A binder at this site on a bacterial SET domain-containing protein had to cover exposed nonpolar side chains while accommodating the charged and polar groups among them, across a surface built from helices, strands and loops. The starting binder was a nanobody, and each mutant was made from the running best and compared with it. All structures and effects on binding were computed, so they are plausible estimates rather than measurements.

Target sequence: MTDDNHRPKVTKKRSSAGLGLFAIEDIKKGQLIIEYTGERISDDEANERGGKYLFIVTDKIVIDGKSRENTARYINHACKPNAEAEHNEENDCIYIRASKNIKAGEEITYHYGKDYFTLMIKPEGCKCNSCLAKVA

Starting nanobody sequence: QVQLQESGGGLVQAGGSLRLSCAASGSIFSLMFSGWYRQAPGKQREFVAISFRDRTDYAGSVKGRFTISRDNAKNTVYLQMNSLEPEDTAVYYCNVSWGITEYWGQGTQVTVSA

In silico complex, binder last:
Amino acid sequence: MTDDNHRPKVTKKRSSAGLGLFAIEDIKKGQLIIEYTGERISDDEANERGGKYLFIVTDKIVIDGKSRENTARYINHACKPNAEAEHNEENDCIYIRASKNIKAGEEITYHYGKDYFTLMIKPEGCKCNSCLAKVA
Amino acid sequence: QVQLQESGGGLVQAGGSLRLSCAASGSIFSLMFSGWYRQAPGKQREFVAISFRDRTDYAGSVKGRFTISRDNAKNTVYLQMNSLEPEDTAVYYCNVSWGITEYWGQGTQVTVSA
Repeated sequence: MTDDNHRPKVTKKRSSAGLGLFAIEDIKKGQLIIEYTGERISDDEANERGGKYLFIVTDKIVIDGKSRENTARYINHACKPNAEAEHNEENDCIYIRASKNIKAGEEITYHYGKDYFTLMIKPEGCKCNSCLAKVA
Repeated sequence: QVQLQESGGGLVQAGGSLRLSCAASGSIFSLMFSGWYRQAPGKQREFVAISFRDRTDYAGSVKGRFTISRDNAKNTVYLQMNSLEPEDTAVYYCNVSWGITEYWGQGTQVTVSA
């Protein structure tokens, strides 16, 4: 049974793609890992302010995740990820949840979306482990 | 909830041009990826073009003929289609996205006659 109030221990470490987020202990599939946190702002304020850590929750609610207290901002992209972002419509929170078992020491990743990959990642070359394994 | 409204489709002769527009509700549009897909009868929906801020990408079959652009003040994305061929005949769909969220328009028909 997965207890959403019990969060696994995680740590920031350098990965092949820069600073990333890593499991300190085993994480089971379906376990809630961490929340993407930050100031909740309107669509108008987000558009005026800008920033690279904006997370759209609804057409009217955006999370500005620029604070270093938002540890989820360090989660890197992978083409074959072990977690996913989900919107909880009851509280309009964004949670990162394990989509498969994650071993202690393993990097936590999610897929940033095909459009983000195509325009923001692919031109520089994807540095996730599955893409690097193909090159090696 | 973002609402998308496409316009600008129609009938055009081969070699001709059309400009598609897609207007989005709300200022959230400027924070999203926006693009165009198309679906010909009996075929799967296929990627045409995408835009985010100052970056764009195109399907190989339309590169050099089609240009995507956007006007954030009007919450609108455009597709300028030049040198149209009968193979471009399809329903064209506007799409906007961010992460796990995406919205689709109802589609606009483009028919290119020989």

Residues were numbered sequentially along each chain, without an antibody numbering scheme.

The first mutant, F52→N/R55→M, altered CDR2, where F52 rested on target M120, and R55 lay against target L119 and M120 and hydrogen-bonded to the L119 backbone. It was predicted to bind more weakly, so the starting design remained the running best. Both new side chains touched only target L119, and the binder shifted. Losing the hydrogen bond and some coverage of M120 may have been responsible, although the substitutions were not separated.

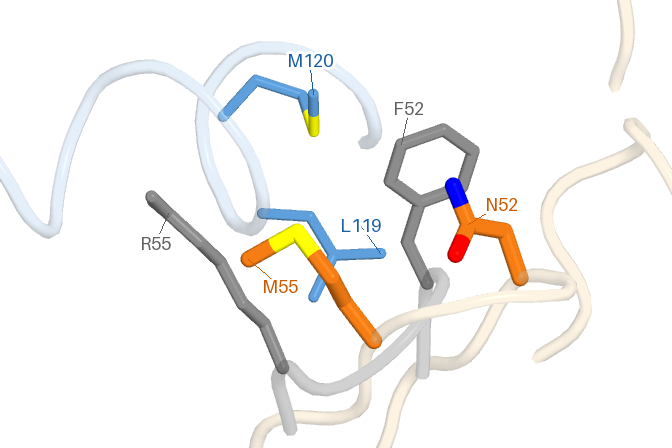
F52→N/R55→M beside target L119 and M120, with old side chains in gray, new ones in orange and target residues in blue. Throughout, dashed lines are the polar contacts of just the one model drawn; the description keeps to bonds found in a majority of the models.

In CDR1, I28→L/L31→F replaced an isoleucine that touched target D43, I56 and D59 and a leucine that touched target A46 and N47. This mutant ranked better and became the running best. F31 reached target A46, L54 and I56, while L28 only grazed target N47 and binder F29 took over the patch that I28 had left. The ring at position 31 probably buried more nonpolar surface, but the rearrangement around position 28 could also have contributed.

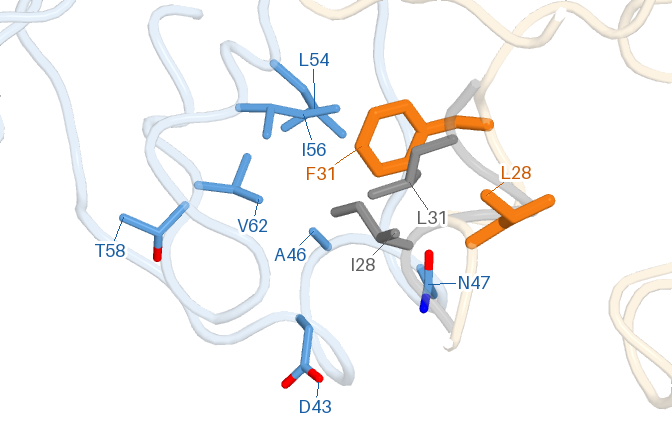
I28→L/L31→F with target D43, A46, N47, L54, I56, T58 and V62.

F33→P removed a CDR1 ring that sat against target D115, Y116, L119 and M120. Predicted binding was far weaker, and the substitution was discarded. The mutant could not be placed reliably on the target. Proline restricts the backbone and lacks an amide hydrogen, so it may have distorted the end of CDR1 as well as removing the ring.

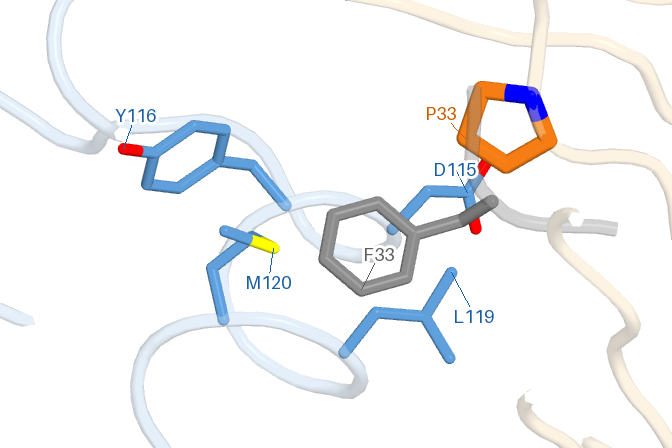
F33→P with target D115, Y116, L119 and M120.

S30→T/N95→Y changed two hydrogen-bonding residues: S30 in CDR1 engaged target N47 through both backbone and side chain, and N95 in CDR3 engaged target K114. The pair ranked worse and was not kept. T30 retained a more limited link to N47, while Y95 hydrogen-bonded to target K114 and D115. The binder shifted, with its L28 replacing F29 near target D43 and D59. Accommodating the bulkier side chains may have cost more than the new contacts returned.

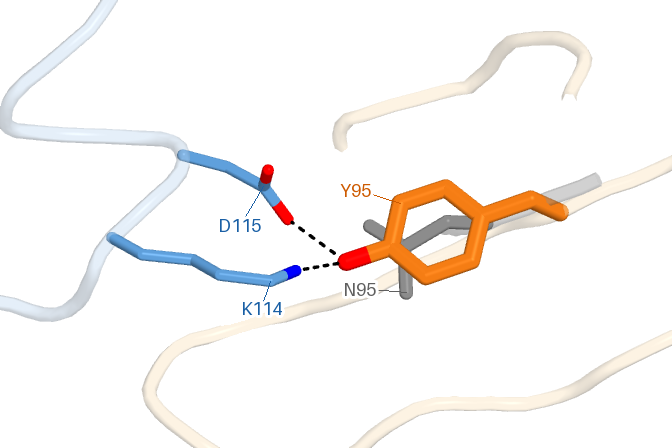
N95→Y beside target K114 and D115.

F31→M/M32→I replaced two CDR1 neighbours, of which F31 had covered target A46, L54 and I56 and M32 had touched target I56. The ranking was essentially unchanged, and the running best was retained. M31 contacted target D43, A46, N47 and I56, whereas I32 made no persistent contact. Binder R53 gained hydrogen bonds to target N47. Methionine seemed a workable nonpolar replacement for the ring, perhaps with new polar contacts offsetting the losses.

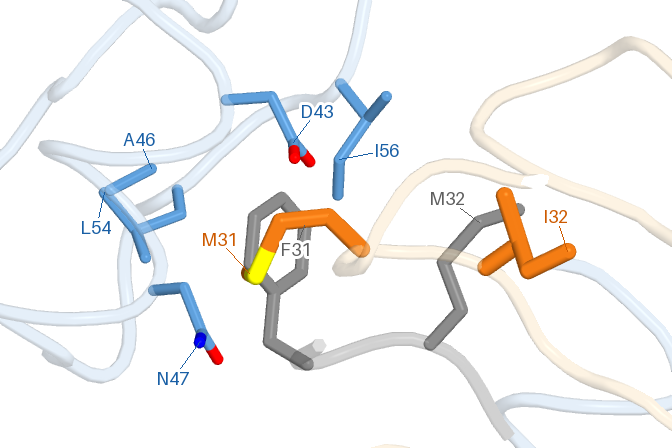
F31→M/M32→I with target D43, A46, N47, L54 and I56.

F31→W/S51→F enlarged the same ring, together with a CDR2 serine that only brushed target L119. This mutant was predicted to bind far more weakly and was dropped. W31 kept the partners of F31 and added target N47, and F51 remained marginal to the interface, but binder F29 lost target D43, I56 and V62. The indole may have crowded F29 out, or F51 may have disturbed the nanobody's own packing.

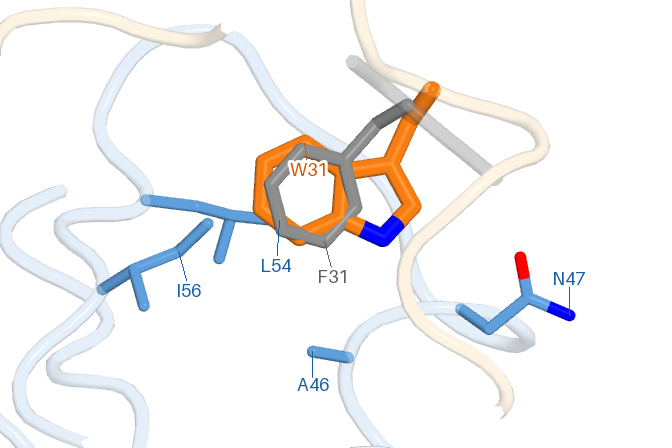
F31→W among target A46, N47, L54 and I56.

In F29→E/T56→S, the CDR1 phenylalanine had lain across target D43, A46, I56, D59 and V62, while the CDR2 threonine had scarcely reached target L119. The mutant ranked far worse and was set aside. No dependable arrangement of the complex emerged. A carboxylate would be poorly suited to a nonpolar patch flanked by aspartates, making position 29 the likelier cause, though it was not tested alone.

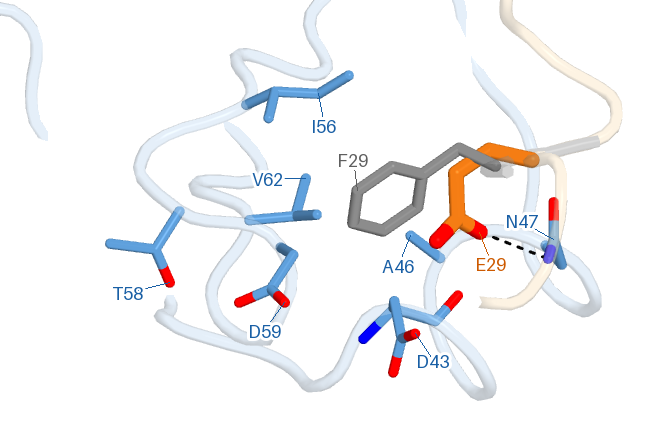
F29→E with target D43, A46, I56, D59, V62 and their neighbours.

D57→E/G99→L involved two residues with only glancing contacts, D57 in CDR2 near target T118 and L119, and G99 in CDR3 near target Y112. The mutant was predicted to bind more tightly, and both substitutions were carried forward. E57 stayed peripheral, whereas L99 settled against target F55 and Y112. Filling the space beside these aromatic rings plausibly outweighed a lost contact between binder F52 and target M120.

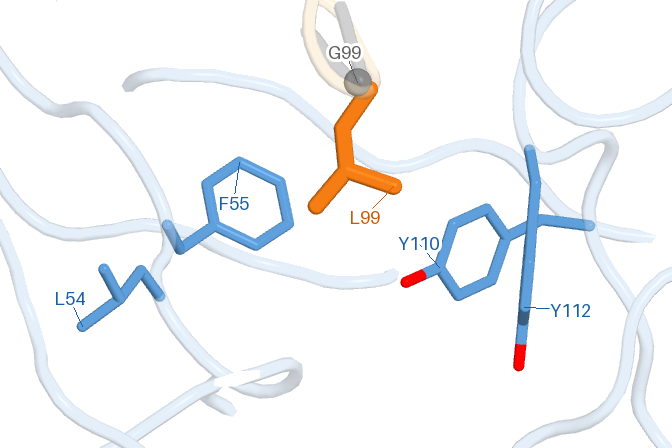
G99→L with target L54, F55, Y110 and Y112.

F33→V/R53→Y shortened the side chain on target D115, Y116, L119 and M120 and replaced a CDR2 arginine that skimmed target G51. It ranked about level with the running best and was not adopted. V33 still touched D115 and Y116, and Y53 hardly met the target. Binder F52 regained target M120, although binder S97 and E102 lost polar contacts with target D115 and K114, respectively. Neighbours apparently could compensate for a smaller residue at position 33, suggesting that the earlier cost of proline came largely from its backbone.

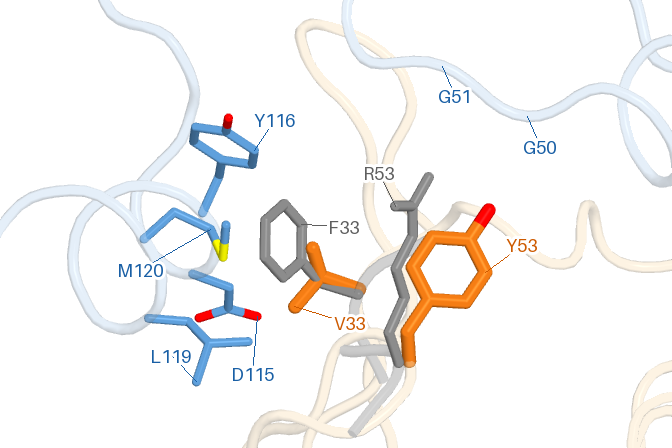
F33→V/R53→Y with target G50, G51, D115, Y116, L119 and M120.

L99→A trimmed the CDR3 leucine lying against target F55 and Y112. It ranked far worse, and leucine was retained. A99 still reached F55 but not Y112, and binder T101 lost target I56. This single substitution supported the inference that a sizeable nonpolar side chain was needed to span both rings.

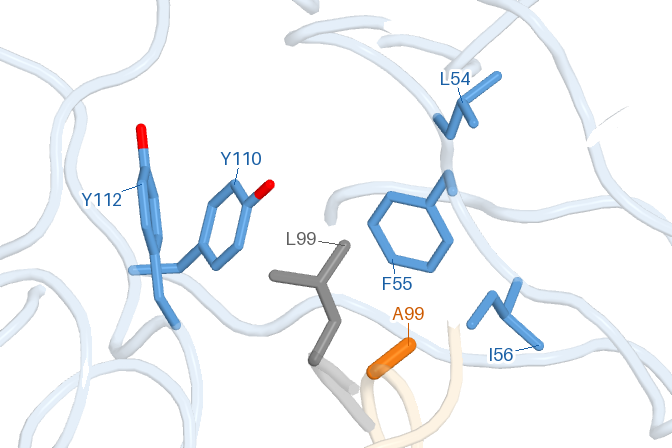
L99→A with target L54, F55, I56, Y110 and Y112.

S97→V, also in CDR3, replaced a serine that hydrogen-bonded to target D115. The mutant was predicted to bind far more weakly, and serine stayed. Its position on the target was too uncertain for new contacts to be assigned. Valine has no hydroxyl, so it probably deprived the aspartate of a partner while pressing a branched nonpolar group against the charge.

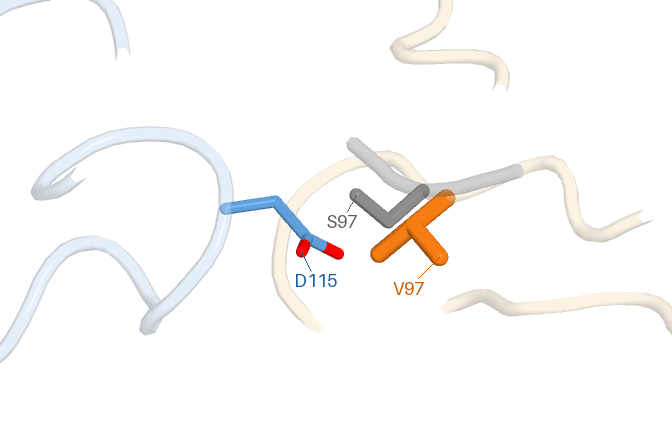
S97→V beside target D115.

S30→G removed the side chain of a CDR1 residue whose backbone hydrogen-bonded to target N47. Tighter binding was predicted, and this mutant became the running best. G30 made only slight contact with N47, but binder S27 now rested on target D43 and formed a backbone hydrogen bond to it. The conformational freedom of glycine, which serine and threonine lack, may have let the loop seat more favourably.

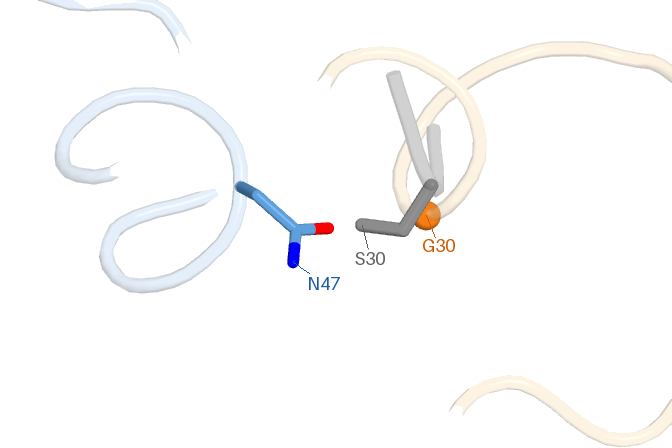
S30→G beside target N47.

L28→N/R55→W changed the CDR1 leucine, which by this stage lay on target D43, I56 and D59, and the CDR2 arginine alongside target L119 and M120. The pair ranked far worse and was not carried forward. N28 hydrogen-bonded to target D43, D44 and N47 but left I56, and binder S27 rearranged its contacts. W55 kept both partners of the arginine. The new hydrogen bonds may not have repaid the loss of nonpolar cover on I56, although a cost from the tryptophan could not be excluded.

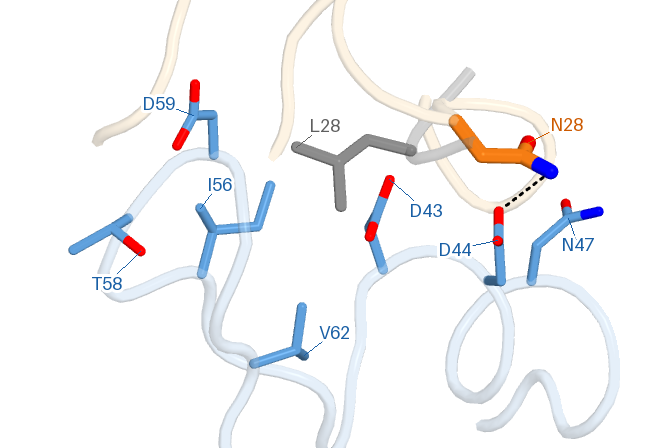
L28→N with target D43, D44, N47, I56, T58, D59 and V62.

In F31→N/I100→L, the CDR1 ring had covered target A46, L54, I56 and V62, and the CDR3 isoleucine had touched target F55, A85 and E86. Far weaker binding was predicted, leaving the running best unchanged. N31 scarcely reached L54, L100 traded F55 for target H87, and binder S27 lost contacts with target D43 and D44. A short polar amide probably left the nonpolar patch unfilled, though the change at position 100 may have added to the loss.

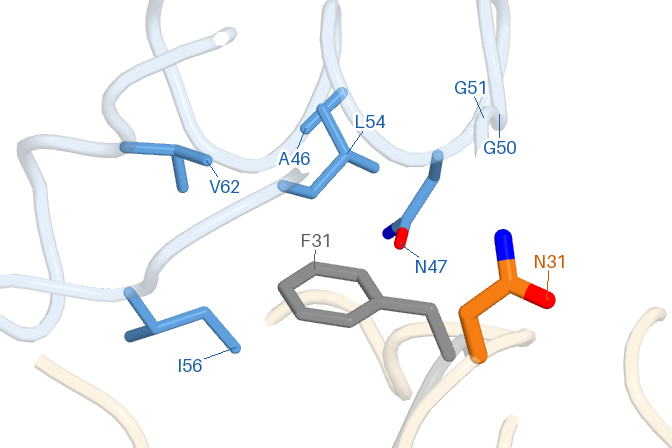
F31→N with target A46, N47, L54, I56, V62 and their neighbours.

S27→N/I50→F replaced a CDR1 serine hydrogen-bonded to target D43 and D44 and a CDR2 isoleucine resting on target D115 and L119. This mutant ranked far worse and was discarded. N27 bonded instead to the backbone of target D59, and F50 moved onto target T118, while binder F29 displaced L28 from target D43 and I56. Either larger side chain may have been too bulky to preserve the earlier fit.

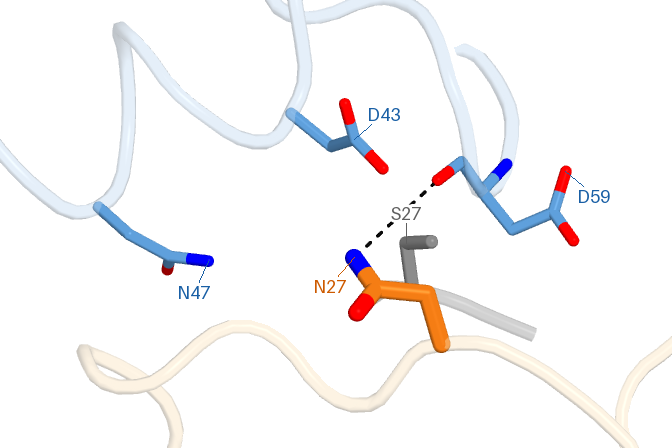
S27→N with target D43, N47 and D59, with the old binder superimposed on the new pose.

The best design overall carried I28→L/S30→G/L31→F/D57→E/G99→L. It ranked far better than the starting nanobody, and its interface was predicted with confidence.

Final nanobody sequence: QVQLQESGGGLVQAGGSLRLSCAASGSLFGFMFSGWYRQAPGKQREFVAISFRDRTEYAGSVKGRFTISRDNAKNTVYLQMNSLEPEDTAVYYCNVSWLITEYWGQGTQVTVSA

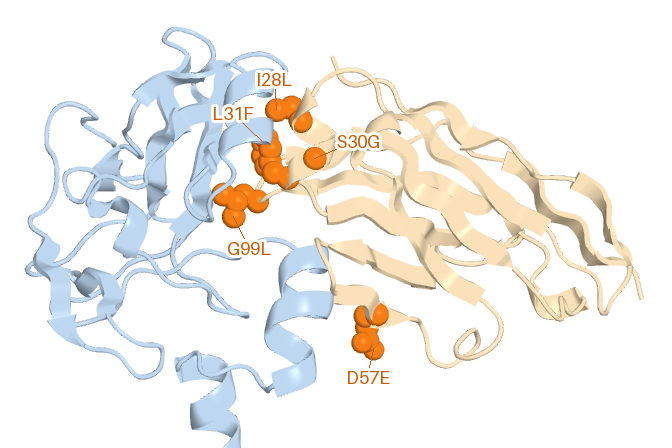
The whole final complex, with the target in pale blue, the binder in pale orange and the side chains that differ from the start as orange spheres.

Taken together, the predictions favoured nonpolar cover on three parts of the target. The patch around target L54, I56 and V62 suited binder L28 and F31, with methionine apparently tolerated at position 31. Target F55 and Y112 called for a leucine-sized residue at binder position 99. The helix bearing target L119 and M120 was covered by binder F33, I50, F52 and R55. Small residues complemented this packing, with binder S97 hydrogen-bonding to target D115, binder S27 to target D43 and D44, and G30 probably easing the fit of CDR1. The clearest choices to avoid were proline at 33, valine at 97 and alanine at 99. Paired substitutions argued, less certainly, against polar or acidic residues at 28, 29 and 31, tryptophan at 31, and added bulk at 27 or 50.